# Minibinder substitutions against a DUF3240 domain-containing protein

A leucine lay amid aspartates and glutamates on a helix of this target, a DUF3240 domain-containing protein from Fusobacteriales, giving the site a hydrophobic spot with an acidic rim. All structures and interface effects described here were computed, not measured.

Target sequence: MYFMFLKIIDIDYKDDIFLALESVEIDKASYVEGNNLDSILRDEMPIFKGFFKTEEDKSKKVILITALVKEKKQIDDFINILKEADIDIENDDIIRVVAWKVDYIFDKIEKS

Starting binder sequence: HQSEEESKILRAMLKILIELAKELLEELEQEPDDDGDDSEEGKKRRKKHRRRIYLAKQLLKVLERYDDRGMPIDTDTMEFFIRVYVSLANE

Computed backbone of the complex, before any changes:
């Protein structure tokens, strides 16, 4: 069992990334929308407030996803799906993923 | 809380979307992707076409899993599936 932390840096790929997560059955995921620190610095410049509304939405927002993942292979398959979809995650700043093995889990009792 | 009628409608929409995704995939796979253009523009077009086929296959796989397993669908999930379909159909 792994805990996965996924950051979607380029939210233009949000739907593709969500489809990939569904495809590999990472289904115990939660997400939060956040702000990119670099985008916050652009907001501190008064002359650009309002003018870059559309650009701010794209460049300021990130998505943070946490999930419990049964097997490391699901994460490997997720990465491969994005590469096969021609999403250049190796050269462009699109996602960041970290995962670690979980030593303790409390969850509801599974019923067979 | 989702009503029984909403669940029936969303389940019916899932079955329609599966058929639409199958038709999209068939259409994409029948489109010729070799026009003999070796330019960078030609290579980019073939790459986009391959991407559309691949993502359409992933969408269909996910939709069929939801249907086969009777997985619950809410309006947000259905809107997501439709948005992905429309994006692939219109690329």
């Amino acid at each position: 069992m792994y805990f996965m932390f996924l950051k979607i840096i380029d939210i233009d790929y949000k739907d593709d990334i969500f489809l990939a997560l569904e495809s590999v059955e990472i289904d115990k995921a939660s997400y939060v929308e956040g702000n990119n620190l670099d985008s916050i610095l652009r907001d501190e410049m008064p002359i650009f407030k309002g003018f870059f509304k559309t650009e701010e939405d794209k460049s300021k927002k990130v998505i943070l996803i946490t999930a419990l993942v049964k097997e490391k292979k699901q994460i490997d398959d997720f990465i491969n799906i994005l590469k096969e979809a021609d999403i250049d995650i190796e050269n462009d700043d699109i996602i960041r993923v970290v995962a670690w093995k979980v030593d303790y889990i409390f969850d509801k009792i599974e019923k067979s | 809380h989702q009503s029984e009628e909403e669940s029936k409608i969303l389940r019916a929409m899932l079955k329609i979307l599966i058929e639409l995704a199958k038709e999209l995939l068939e259409e994409l796979e029948q489109e010729p992707d070799d026009d003999g253009d070796d330019s960078e523009e030609g290579k980019k077009r073939r790459k986009k076409h391959r991407r559309r086929i691949y993502l359409a296959k992933q969408l269909l796989k996910v939709l069929e899993r939801y249907d086969d397993r009777g997985m619950p669908i809410d309006t947000d999930t259905m809107e997501f599936f439709i948005r992905v379909y429309v994006s692939l159909a219109n690329e």

The 91-residue binder met the target's Leu19 and its surroundings through helices 2 and 3. Each variant was made from the running best and compared with it.

## 1. K47Y + Y54K + R65K + F80M

These substitutions caused a large predicted loss, and the complex could not be modelled reliably. The original residues had spanned the site: binder Lys47 and Arg65 formed salt bridges with target Asp86 and Glu25, while binder Tyr54 and Phe80 covered patches around target Ile81 and Phe18. No single substitution could be blamed.

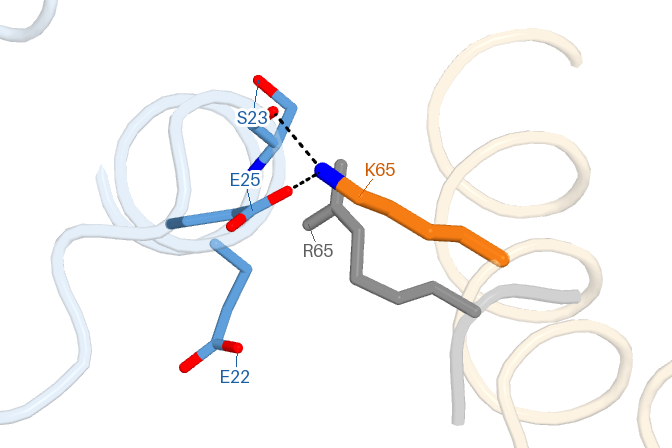
R65K beside target Glu22, Ser23 and Glu25, with the old side chain gray, the new one orange and target residues blue. In every panel, a dashed line is a polar contact in that particular model; the description keeps to bonds found in a majority of the models.

## 2. V62M

Predicted binding was greatly reduced by V62M. Binder Val62, on helix 2, had nestled against target Glu22 and Ser23. The variant's placement was uncertain, but methionine may have been too long for this close approach between helices.

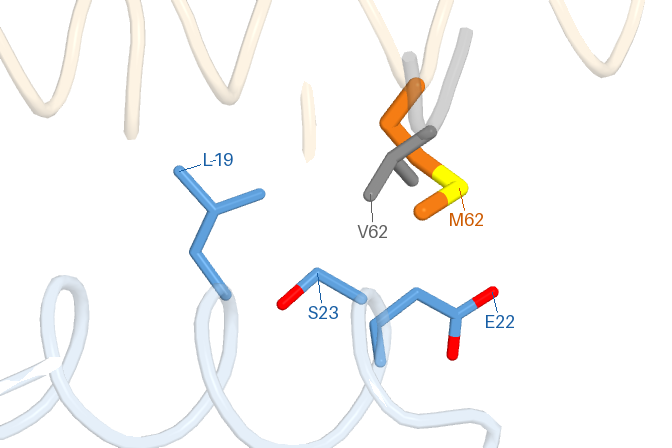
V62M with target Leu19, Glu22 and Ser23.

## 3. Q58T

Q58T gave a predicted loss. Binder Gln58 had touched target Leu19 and Ile81 and hydrogen-bonded to Ser23. Threonine kept only the Leu19 contact, probably because it was too short to reach the others.

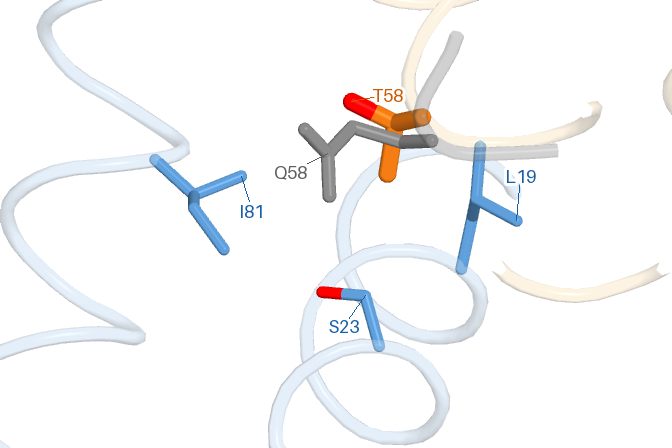
Q58T with target Leu19, Ser23 and Ile81.

## 4. R51G

With R51G, predicted binding improved, and the variant became the running best. Binder Arg51, on helix 2, had formed a salt bridge with target Asp16 and a hydrogen bond to the Ala85 backbone. Glycine only grazed target Glu84, Ala85 and Asp86, so the contacts did not explain the gain.

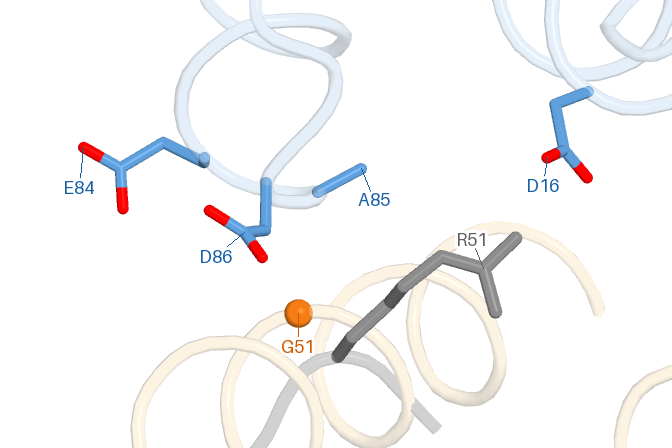
R51G with target Asp16, Glu84, Ala85 and Asp86.

## 5. L59I + K61S + R65Y + F80Q

This set greatly reduced predicted binding and left no dependable model. Binder Leu59 and Phe80 had both covered target Leu19, binder Arg65 had hydrogen-bonded to the target backbone at Glu22 and Ser23, and binder Lys61 had contributed little. Losing arginine's donors or putting polar glutamine on a hydrophobic patch could each have been costly.

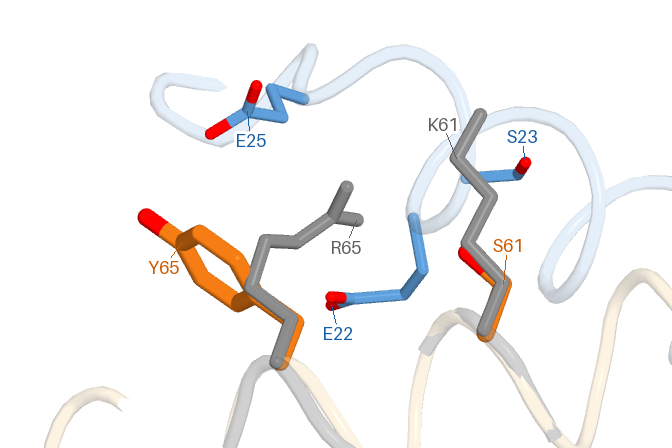
R65Y and K61S, laid onto the earlier design's pose, with target Glu22, Ser23 and Glu25.

## 6. Q2V

Q2V left predicted binding essentially unchanged and was not kept. Neither side chain, in the binder's N-terminal loop, made lasting contact with the target.

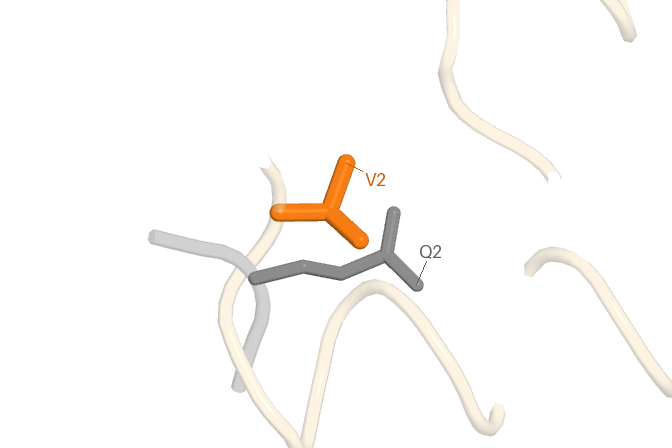
Q2V, with no target residue close enough to draw.

## 7. Y54V + Q58H + D76E + F80L

Together these produced a predicted gain and became the running best. On binder helix 2, Val54 touched target Glu84 and Ala85, where tyrosine had touched Ile81 and Glu84. Binder His58 kept the hydrogen bond to target Ser23 and lay against Ser23 and Ile81, but left Leu19.

On helix 3, binder Glu76, longer than aspartate, gained a hydrogen bond to target Tyr31. Binder Leu80 retained target Asp15 and Phe18 while giving up Leu19. Binder Arg65 lost its salt bridge with target Glu25. The credit could not be divided among the substitutions.

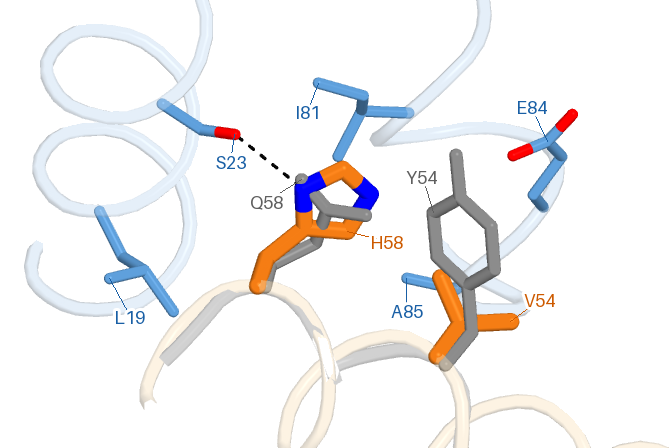
Q58H and Y54V with target Leu19, Ser23, Ile81, Glu84 and Ala85.

## 8. K47E + L59M + F81P + V84I

Predicted binding was reduced in this variant. Binder Met59 and Ile84 preserved their predecessors' contacts around target Leu19. However, binder Glu47 put a negative charge beside target Asp86, and Pro81 placed a helix breaker in binder helix 3, where Glu76 lost its bond to target Tyr31. Repulsion and helix distortion were both plausible causes.

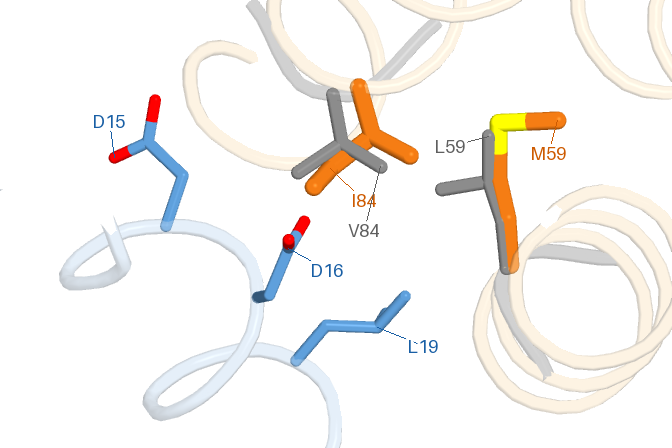
V84I and L59M with target Asp15, Asp16 and Leu19.

## 9. Y66R

A large predicted loss followed Y66R. Binder Tyr66, on helix 2, had rested against target Glu22 and hydrogen-bonded to it. Arginine paired with target Glu25 instead, and the binder shifted, separating its His58 from target Ser23 and its Val62 from Leu19. Complementary charge apparently could not replace the tyrosine's fit.

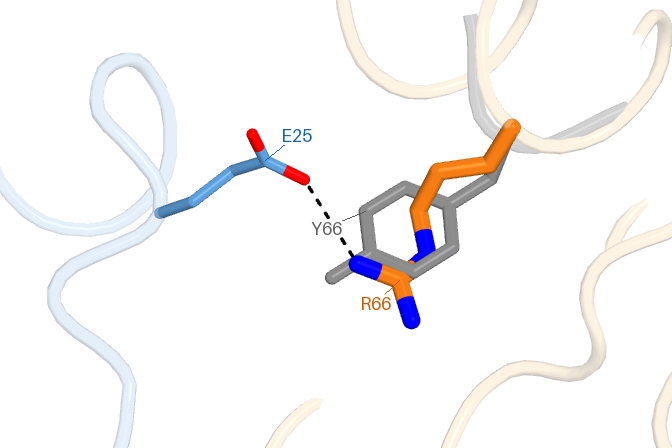
Y66R and target Glu25, with the old binder laid onto the new pose.

## 10. H58Q

Restoring glutamine with H58Q greatly reduced predicted binding. Binder Gln58 kept histidine's contacts with target Ser23 and Ile81 and added Leu19, so local contacts did not explain the loss. Farther away, binder Arg65, Arg69 and Glu76 lost polar links to target Ser23, Glu25 and Tyr31, respectively. The rigid ring may have seated this version of the binder better.

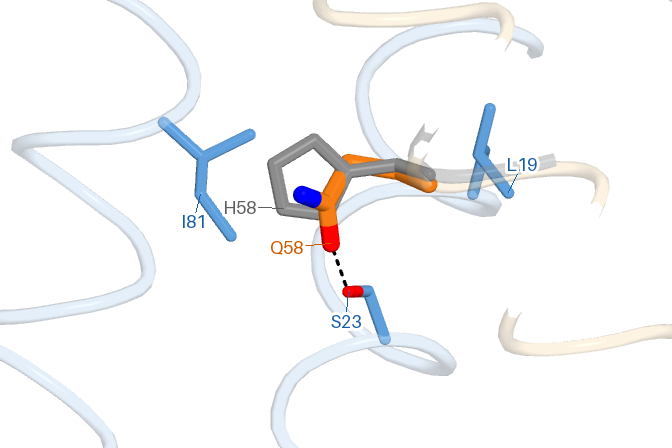
H58Q with target Leu19, Ser23 and Ile81.

## 11. K48E + R65F + R69L + E76D

The outcome was a large predicted loss, with no trustworthy arrangement of the chains. Hydrophobic replacements for binder Arg65 and Arg69 could supply neither the hydrogen bonds to the target backbone nor the salt bridge to Glu25. The set also shortened the binder's partner for target Tyr31 and added an acid near target Asp86. Any of these might have contributed.

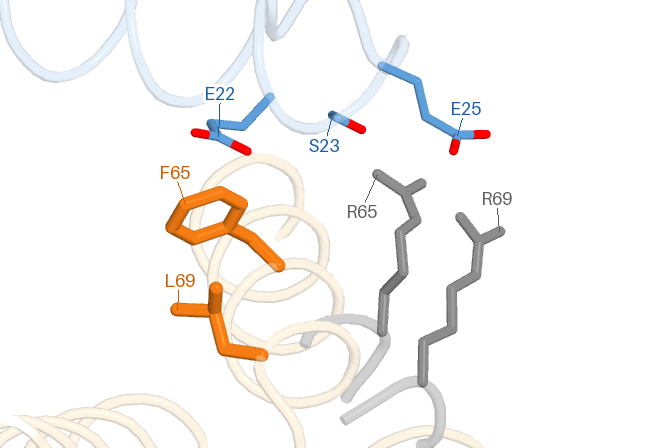
R65F and R69L, laid onto the earlier design's pose, with target Glu22, Ser23 and Glu25.

## 12. E4A + H58Q + D68N + I73L

Predicted binding fell with this combination. Only binder position 58 touched the target, and glutamine again contacted Leu19, Ser23 and Ile81. Binder Glu76 lost target Tyr31, and binder Leu80 lost target Asp15 and Phe18. The contacts did not show why the loss was smaller than with H58Q alone.

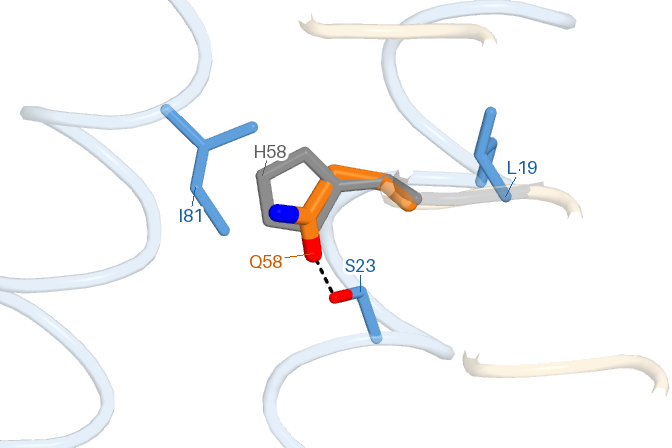
H58Q with target Leu19, Ser23 and Ile81.

## 13. L55K

L55K reduced predicted binding. Like the leucine, this helix 2 lysine lay against target Asp16 and Ala85, and it added a salt bridge to Asp16. Meanwhile, binder Lys47, Glu76 and Leu80 lost contacts with target Asp86, Tyr31 and Asp15, respectively. The new charge pair apparently did not repay the rearrangement.

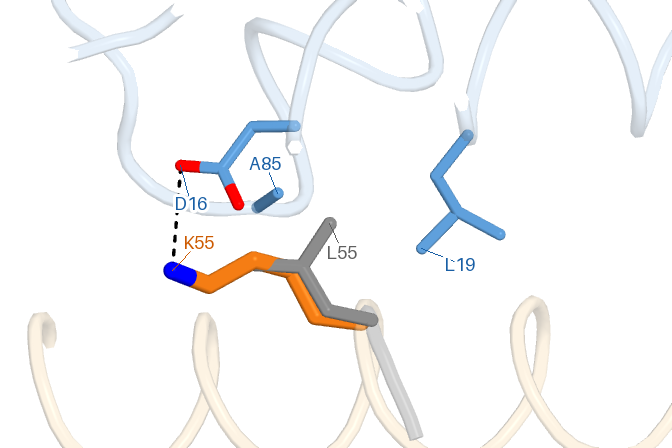
L55K with target Asp16, Leu19 and Ala85.

## 14. K61R

The conservative K61R brought a predicted loss. Binder Lys61, on helix 2, had only brushed target Ser23, and arginine found no stable partner. Binder helix 1 gained contacts with target Asp15, Phe18 and Glu22, while Glu76 and Leu80 on helix 3 lost theirs. The local change offered little explanation for this exchange.

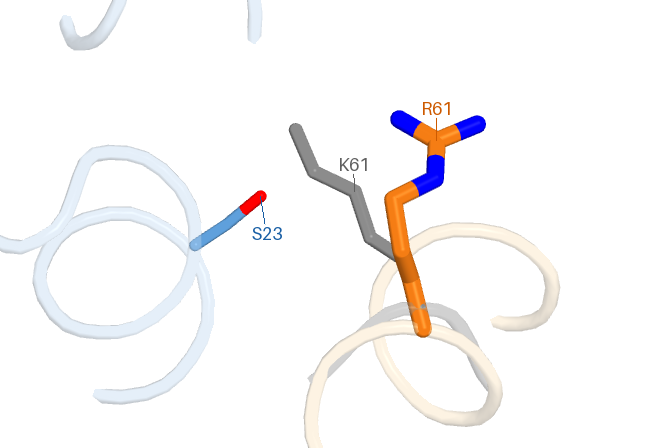
K61R with target Ser23.

## 15. L59I + R65M + Y66F + M71R

Here predicted binding was greatly reduced. Binder Ile59 still touched target Leu19, and Arg71, in a binder loop, gained salt bridges with target Glu22 and Asp27. But binder Met65 lost the hydrogen bonds to the target backbone, and binder Phe66, lacking a hydroxyl, lost the bond to target Glu22. Those losses probably outweighed the new pairings, although neither was isolated.

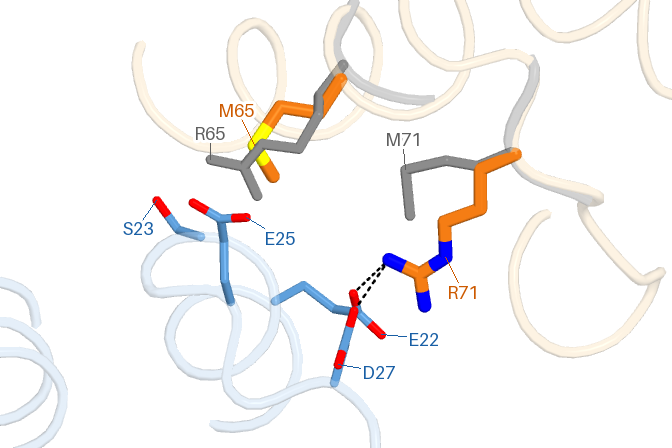
R65M and M71R with target Glu22, Ser23, Glu25 and Asp27.

## 16. K47R + L55A + L59V + L80Q

These substitutions led to a large predicted loss and an unreliable model. K47R preserved the charge near target Asp86. The others shrank or made polar the binder leucines that had covered target Ala85, Leu19 and Phe18, which plausibly left too little hydrophobic contact.

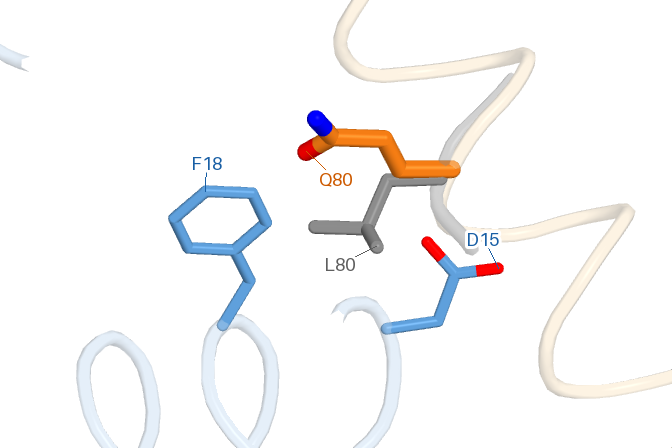
L80Q, laid onto the earlier design's pose, with target Asp15 and Phe18.

## The final design

Variant 7 was the best overall, carrying R51G + Y54V + Q58H + D76E + F80L. Its interface was modelled with confidence, and its predicted binding was greatly improved over the start.

Final binder sequence: HQSEEESKILRAMLKILIELAKELLEELEQEPDDDGDDSEEGKKRRKKHRGRIVLAKHLLKVLERYDDRGMPIDTETMELFIRVYVSLANE

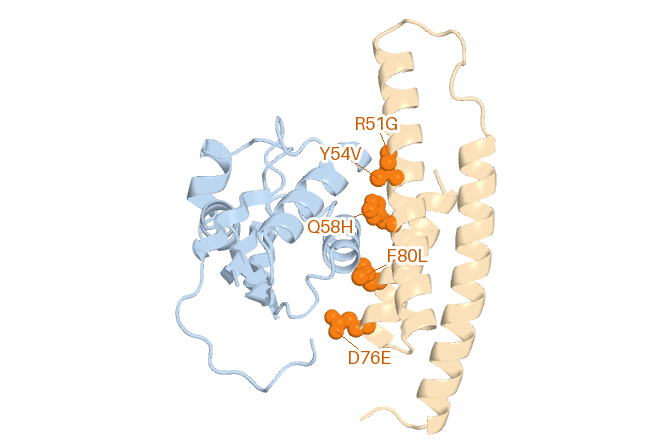
The final complex, with the target pale blue, the binder pale orange and side chains differing from the start as orange spheres.

## What the predictions favored

The predictions favored an aliphatic center. Binder Leu59, Val62 and Val84 covered target Leu19, binder Leu80 met target Phe18, and binder Val54 and Leu55 met target Ala85. Single substitutions supported valine over methionine at binder position 62, leucine over lysine at 55, and glycine over arginine at 51.

Around that center, they favored well-placed hydrogen-bonding side chains: binder His58 for target Ser23, Tyr66 for target Glu22, and Arg65 for the target backbone at both. Every variant replacing Arg65 suffered a large predicted loss, though each carried other substitutions. Binder Arg69, Arg83 and Glu76 paired with target Glu25, Asp15 and Tyr31, respectively, but were never tested singly.

Changes to avoid included shortening binder position 58, swapping Lys61 for arginine and, less certainly, glutamine at 80 or acids near target Asp86. Despite the target's acidic rim, the predictions did not favor extra salt bridges that came at the expense of existing hydrogen bonds and close fit.